# Antibody mutations against a bacterial response regulatory domain

The target is a bacterial response regulatory domain-containing protein.

Target sequence: MNKTTPERILYVEDDEDIREIAQLSLEMVGGFTVLLCDSGEQALEQIGAFQPDLILLDVMMPGMDGPSTLTALRQQPEWAQTPVAFMTAKIQPQEIAAYKAMGALDVIAKPFDPIQLPEQIKAIWQLSRQPSA

Starting antibody Fv, with heavy (HC) and light (LC) chains each numbered sequentially: VH: DVQLQESGPSLVKPSQTLSLTCSVTGDSVTSNAWSWIRKFPGNRLEYMGYVNRRGRPGYNPSLKSRISITRDTSKNQYYLDLNSVTTEDTATYYCANIISGYWGQGTLVTVSA VL: DIVLTQSPATLSVTPGNSVSLSCRASQSVRRLTHWYQQKSHESPRLLIKAATERASGIPSRFSGSGSGTDFTLSINSVETEDFGMYFCQQPSVSHTTFGGGTKLEIK

Predicted structure:
């Protein structure tokens, strides 16, 4: 049974204020089931119980940053194909290309619009369902 | 432009259910979360709850036993039902989107025997 | 529950003067404070979004500042159309709350 939209979103974000805005956006506005983790370590610990459809990773975090978290997730066969997007304030084309080369499907700019973020998530999901050209 | 318009009775008897409709134009009721807010005599505002874009509600805990917020996507409307009202439920009721800050004009509902 | 306390309850001002309205949260609300204006017999109008961002169409004499527990709405050179009620709001997934309001009135 194929989902037309994601249901379960894991978002790794160390900033408490951004986590609250994201929860309001994704849960209240978007209707998703959301797990917010304050670190890459917490995400690795909780991902098995949560079973996300899509993962959002803040790029800049103390300790285990977004890229390091993605690397660790991809070493687990269960999460090797799960859609991932990075969240970053740095959206220059060369930086976006670097993040996609790391295996992210897309990059979302911060600050994000709480109304529009759910639509951006749906678009990334749809991209993950397309065959390679 | 988004417009919100409340409709329903202006007078409800104690112990009855207060039922209001919000008609949404300029946006789809499925594109956002939509809220009910009330303003008591004396200007105190109280957030009542929302229905999200998947039709799932969230309620103020103080009202949770009495409130229901639902929607009808074919009419582009969402609804408030508040059960077992008392005179303390007399207020102006607004439909609103609290993220974007759009509010309806409000409708005064008086609860009186 | 987060209580938003607005002060003063009433602020009398001569048009042309500047004022500041205070909203204090009982615990940190992180930065998501909205400010609304409500004139007699009208619906609330969003002035300031997320503590500092002026809403579309709002005159530049309105500005917001603050974070954490203390938030301020400033009105530079108050005009006669500015008189009315002002509310702060903290949106939250668990429980959105409003302040008690400040009435801005002509001195």

All structures and outcomes here are a model's predictions, plausible but untested by experiment.

## HC S35L/R54T

Q: Which is predicted to bind more tightly, HC S35L/R54T or its parent, the best design so far?

A: The parent. In CDR-H2, HC Arg54 forms a salt bridge with target Glu7 and hydrogen bonds with Thr5 and the Pro6 backbone, while HC Ser35 only grazes target Met28. Short, neutral threonine probably cannot replace arginine, though the larger leucine may also interfere. The variant cannot be placed reliably.

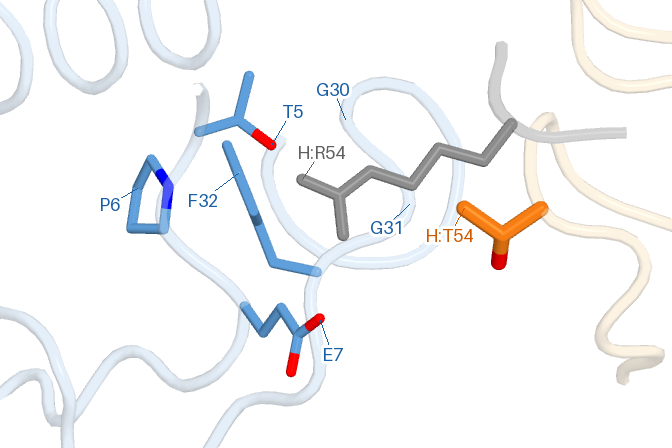
HC R54T near target Thr5, Pro6 and Glu7, with the old side chain gray, the new one orange and target residues blue. Dashes in these pictures mark polar contacts in a single prediction; the text counts only contacts that most of the models share.

## HC R53Y

Q: Is HC R53Y predicted to bind worse than the parent?

A: Yes, worse. HC Arg53 lies against target Val29 and Gly30 and pairs with Glu119, despite the like charge of nearby target Lys122. A rigid, neutral ring gives up that pairing and may fit poorly, although the variant's pose is too uncertain to tell.

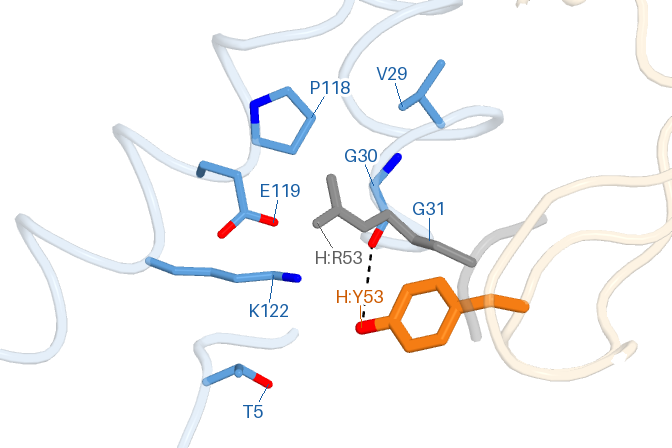
HC R53Y beside target Val29, Glu119 and Lys122.

## HC R53S

Q: Suppose we swap in HC R53S. Would that upgrade predicted binding?

A: Yes, and it becomes the parent. HC Ser53 hydrogen-bonds to the backbone of target Val29, including through its own backbone, and LC Val93 gains contact with target Glu27. The salt bridge to target Glu119 is evidently dispensable. Serine may let the loop settle closer while relieving repulsion from target Lys122.

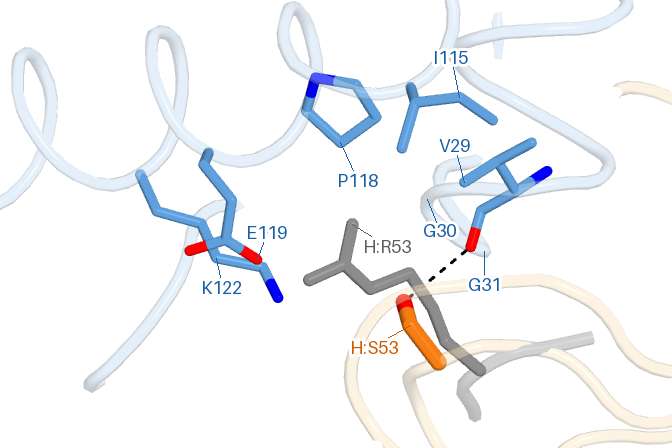
HC R53S with target Val29, Gly30, Glu119 and Lys122.

## HC I99Q and LC R30P

Q: Does HC I99Q with LC R30P lose predicted affinity?

A: Yes, a great deal, and no dependable pose emerges. In the parent, HC Ile99 of CDR-H3 rests on target Ile115, and LC Arg30 of CDR-L1 forms salt bridges with target Glu16 and Glu20. Glutamine makes a greasy contact polar, while proline removes a charge and constrains the backbone. Either could be responsible.

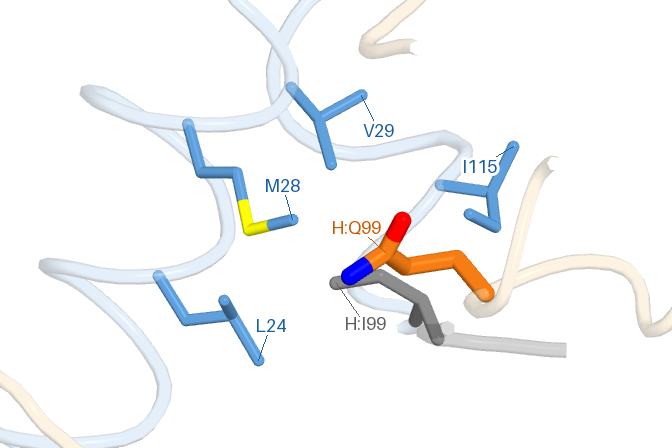
HC I99Q near target Leu24, Met28 and Ile115.

## HC N52A/S100E

Q: Compare HC N52A/S100E with the parent: which is expected to bind more tightly?

A: The variant, so both mutations carry forward. HC Glu100 leans on target Ile115, which serine only brushed, perhaps using the nonpolar stem of its longer side chain. HC Ala52, like the asparagine, only skims the target's Glu27–Gly31 stretch, while HC Arg56 gains contact with target Gly31. The credit cannot be divided.

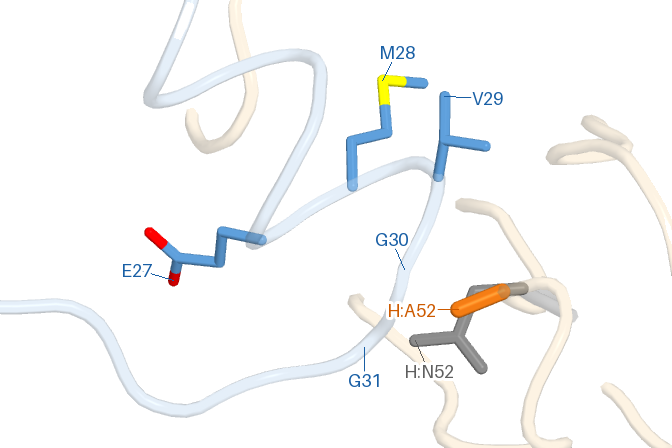
HC N52A beside target Glu27 through Gly31.

## HC S53N

Q: Is HC S53N a worse binder than the parent in the model?

A: Yes, far worse, with no reliable placement. Asparagine can also form hydrogen bonds, but its amide may not suit the geometry HC Ser53 adopts against the target's Val29 backbone. Size alone is no explanation, since the larger arginine gave a defined complex.

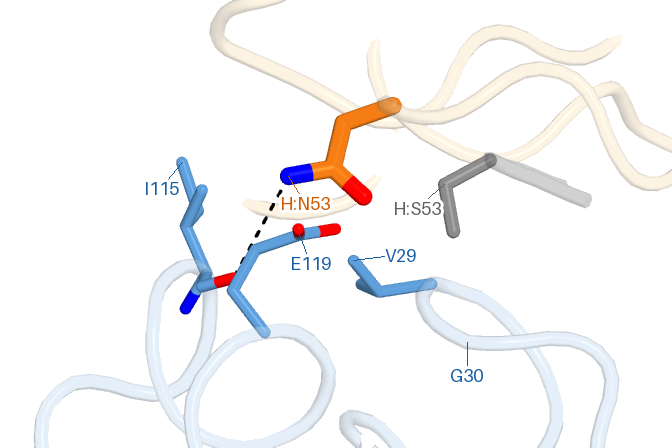
HC S53N near target Val29, Gly30 and Glu119.

## HC N32T/A52T

Q: Would swapping in HC N32T/A52T be an upgrade for predicted binding?

A: No, a large downgrade. In CDR-H1, HC Thr32 loosens the contact asparagine had with target Ile115, while HC Thr52 presses against target Met28 and Gly31. HC Ala33 loses target Val29, and HC Arg54 trades its hydrogen bond to the target's Gly31 backbone for one to Pro6. The branched threonines may nudge the loops out of position.

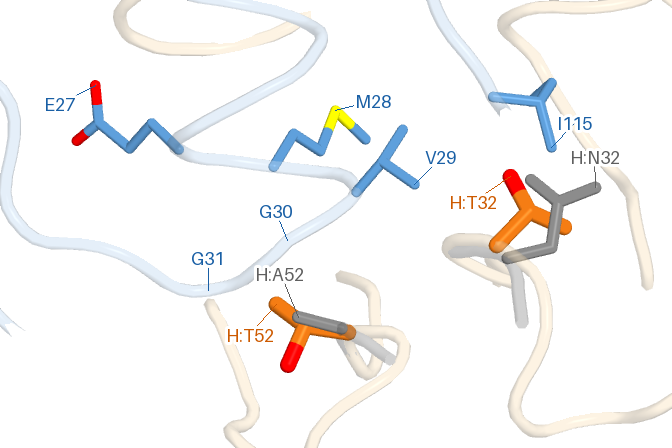
HC N32T/A52T with target Met28, Val29, Gly31 and Ile115.

## HC N32G/A33G

Q: Does HC N32G/A33G lose affinity in the model?

A: Yes, heavily, and its pose is uncertain. In the parent, HC Asn32 meets target Ile115, and HC Ala33 nestles against target Met28 and Val29. Adjacent glycines remove those side chains and probably make CDR-H1 floppier.

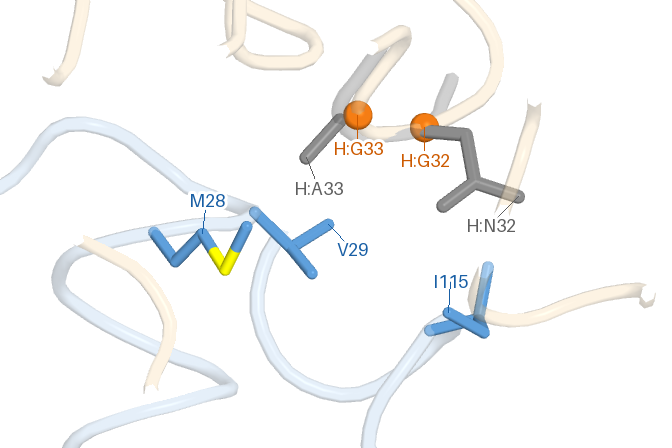
HC N32G/A33G laid onto the parent's pose, near target Met28, Val29 and Ile115.

## LC S92Y

Q: Which is computed to bind more tightly, LC S92Y or the parent?

A: Neither; they look equivalent, and the parent stays. LC Ser92 in CDR-L3 hardly reaches target Leu24, and tyrosine finds no lasting contact, although HC Ile99 picks up target Leu24. A large ring seems to add little without a surface to rest on.

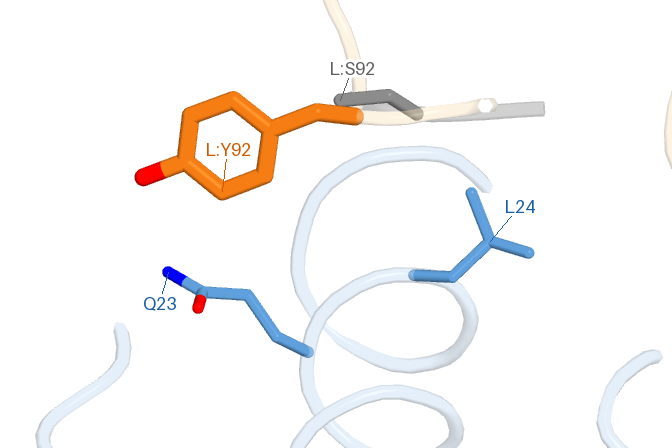
LC S92Y near target Gln23 and Leu24.

## HC I99G/E100Y

Q: Is HC I99G/E100Y expected to bind worse than the parent?

A: Yes, much worse, and the model cannot settle on a complex. The parent's HC Ile99 covers target Met28 and Ile115, with HC Glu100 also against target Ile115. Glycine probably leaves a hydrophobic gap that the neighbouring tyrosine cannot fill, but the ring could be harmful itself.

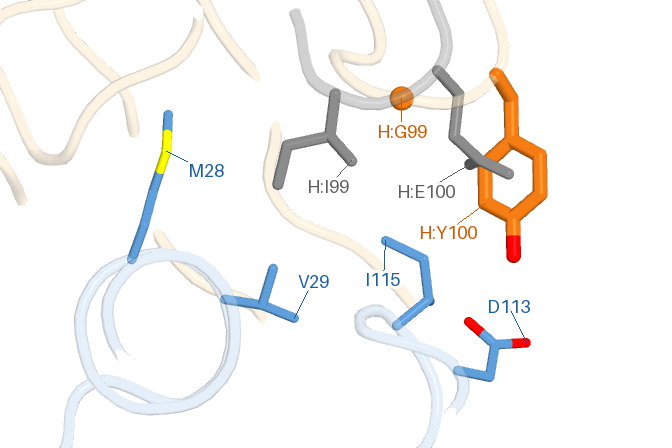
HC I99G/E100Y laid onto the parent's pose, near target Met28 and Ile115.

## HC R54L and LC V93I

Q: Suppose we introduce HC R54L with LC V93I. Is that a predicted upgrade?

A: No, a downgrade. HC Leu54 keeps contact with target Gly30 and Phe32 and reaches Lys122, but loses the salt bridge to target Glu7 and the hydrogen bonds to Thr5 and Gly31. LC Ile93 retains target Gln23 while losing Leu24 and Glu27. Both losses could matter, and HC Ile99's added contact with target Leu24 does not make up for them.

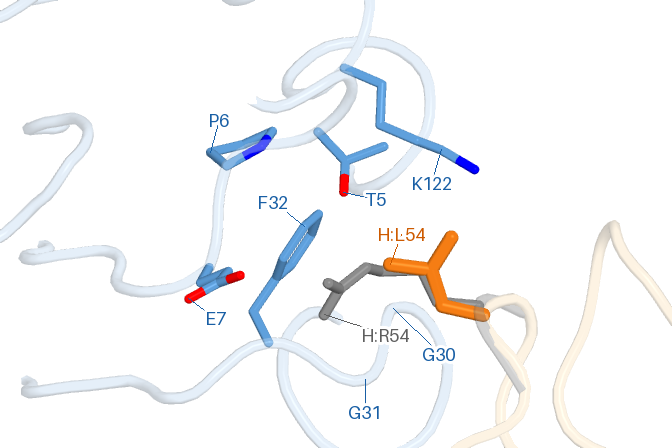
HC R54L among target Thr5, Glu7, Phe32 and Lys122.

## HC A33F/I98Y

Q: Does HC A33F/I98Y give up predicted affinity?

A: Yes, a large amount, leaving no trustworthy pose. HC Ala33 and HC Ile98 both already touch target Met28. Aromatic rings at both positions likely overfill the space around that methionine.

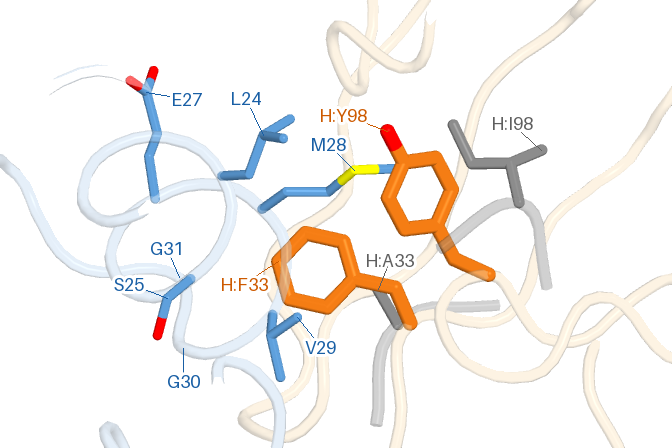
HC A33F/I98Y laid onto the parent's pose, around target Met28 and Val29.

## HC Y50A

Q: Compare HC Y50A with the parent: which does the model expect to bind more tightly?

A: The parent, by far; the variant has no convincing pose. HC Tyr50 lays its ring against target Met28, and aromatic rings make good partners for methionine. This mutation stands alone, so the tyrosine appears essential, probably as a wall of the pocket holding that residue.

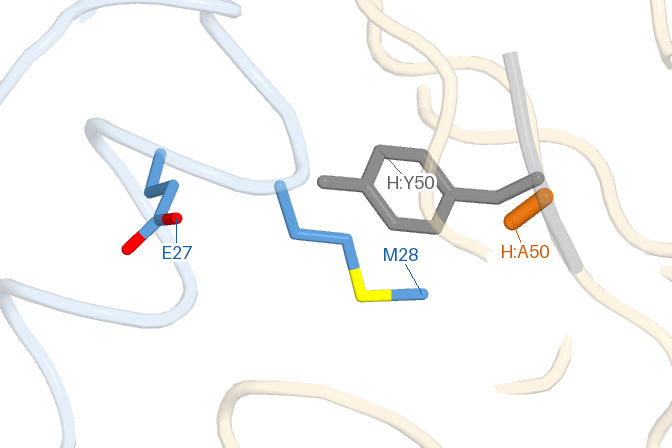
HC Y50A laid onto the parent's pose, beside target Glu27 and Met28.

## HC R56K and LC V93P

Q: Is HC R56K with LC V93P predicted to bind worse than the parent?

A: No, better, and it becomes the parent. LC Pro93 keeps target Leu24 and Glu27 and exchanges Gln23 for Met28. HC Lys56 still touches target Gly31 but lacks arginine's hydrogen bonds to that backbone and to target Thr33. Proline's compact ring is the likelier benefit, though neither mutation is tested alone.

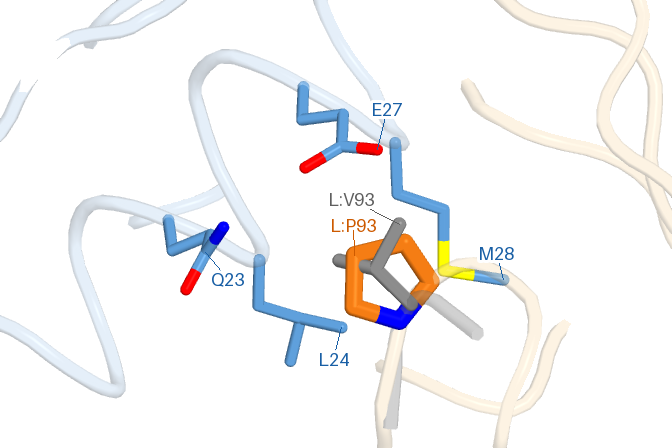
LC V93P against target Gln23, Leu24, Glu27 and Met28.

## HC S53E/I99L

Q: Would HC S53E/I99L upgrade binding in the model?

A: No, it is a downgrade. HC Glu53 keeps the backbone-to-backbone bond with target Val29 but loses serine's additional hydrogen bond there. It pairs with target Lys122 while approaching the like charge of Glu119, mirroring arginine's conflict. HC Leu99 touches target Leu24 and Ile115 just as isoleucine does, so suspicion falls on the glutamate, without proof.

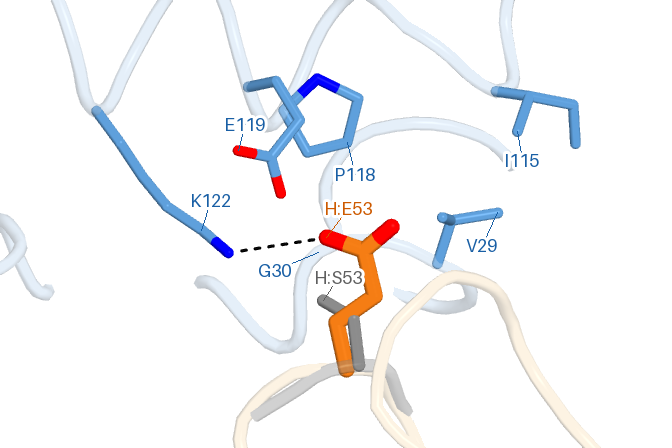
HC S53E near target Val29, Glu119 and Lys122.

## HC K56R and LC R30G

Q: Does HC K56R with LC R30G lose predicted affinity?

A: No, it gains, and both mutations are kept. Returning to HC Arg56 restores hydrogen bonds to the target's Gly31 backbone and Thr33. LC Gly30 gives up salt bridges with target Glu16 and Asp17, but its backbone hydrogen-bonds to Glu16. LC Ser28 now also bonds to target Glu16, and the LC Arg31 backbone to target Asp17. Glycine may let CDR-L1 approach more closely, though either mutation could supply the gain.

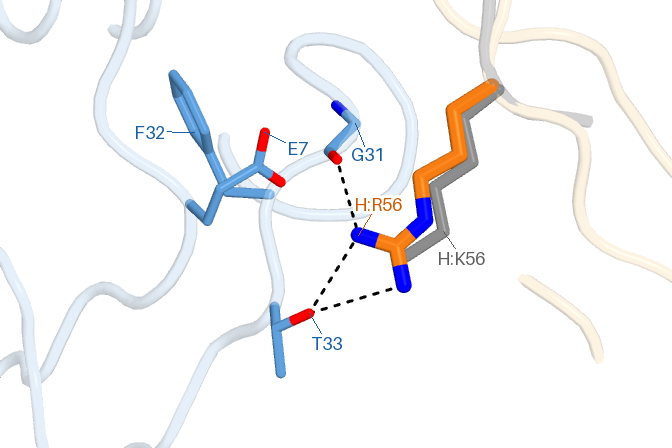
HC K56R near target Glu7, Gly31, Phe32 and Thr33.

## What this target wants

The best design overall carries HC N52A/R53S/S100E and LC R30G/V93P, and is predicted to bind far better than the starting antibody.

Final sequence: VH: DVQLQESGPSLVKPSQTLSLTCSVTGDSVTSNAWSWIRKFPGNRLEYMGYVASRGRPGYNPSLKSRISITRDTSKNQYYLDLNSVTTEDTATYYCANIIEGYWGQGTLVTVSA VL: DIVLTQSPATLSVTPGNSVSLSCRASQSVGRLTHWYQQKSHESPRLLIKAATERASGIPSRFSGSGSGTDFTLSINSVETEDFGMYFCQQPSPSHTTFGGGTKLEIK

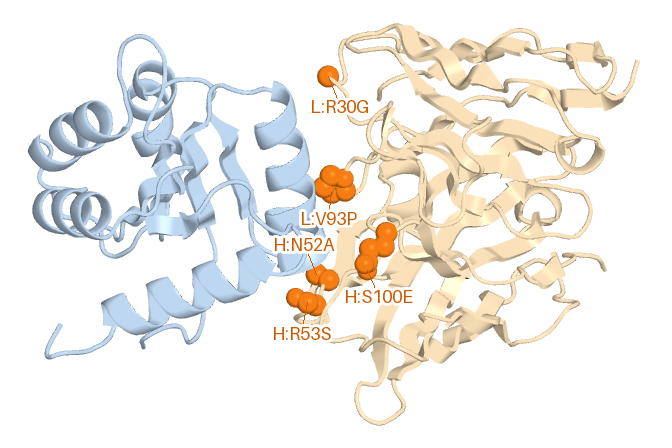
The final complex, with the target pale blue, the binder pale orange and side chains that differ from the start as orange spheres.

The predictions favor a snug hydrophobic enclosure for target Met28, built from HC Ala33, Tyr47, Tyr50 and Ile98 with LC Pro93. The aromatic ring of HC Tyr50 has the clearest support. HC Ile99 extends the nonpolar surface over target Leu24, Val29 and Ile115, with LC Leu32 and Pro91 also covering target Leu24.

Around that core, they favor hydrogen bonds, often involving backbone. HC Ser53 suits target Val29, HC Arg54 reaches target Thr5, Pro6, Glu7 and Gly31, and HC Arg56 engages target Gly31 and Thr33. LC Ser28, Gly30 and Arg31 meet the target's acidic Glu16 and Asp17. HC Ala52 and Glu100 arrive together, and neither holds a firm contact in the final model.

The predictions argue against removing HC Tyr50 or putting tyrosine or asparagine at HC position 53, where a charge also meets a like-charged target neighbour whichever its sign. With less certainty, because the mutations come in pairs, they discourage replacing HC Arg54, adding rings at HC positions 33 and 98, putting threonines at HC 32 and 52, and stripping side chains from HC 32, 33 or 99.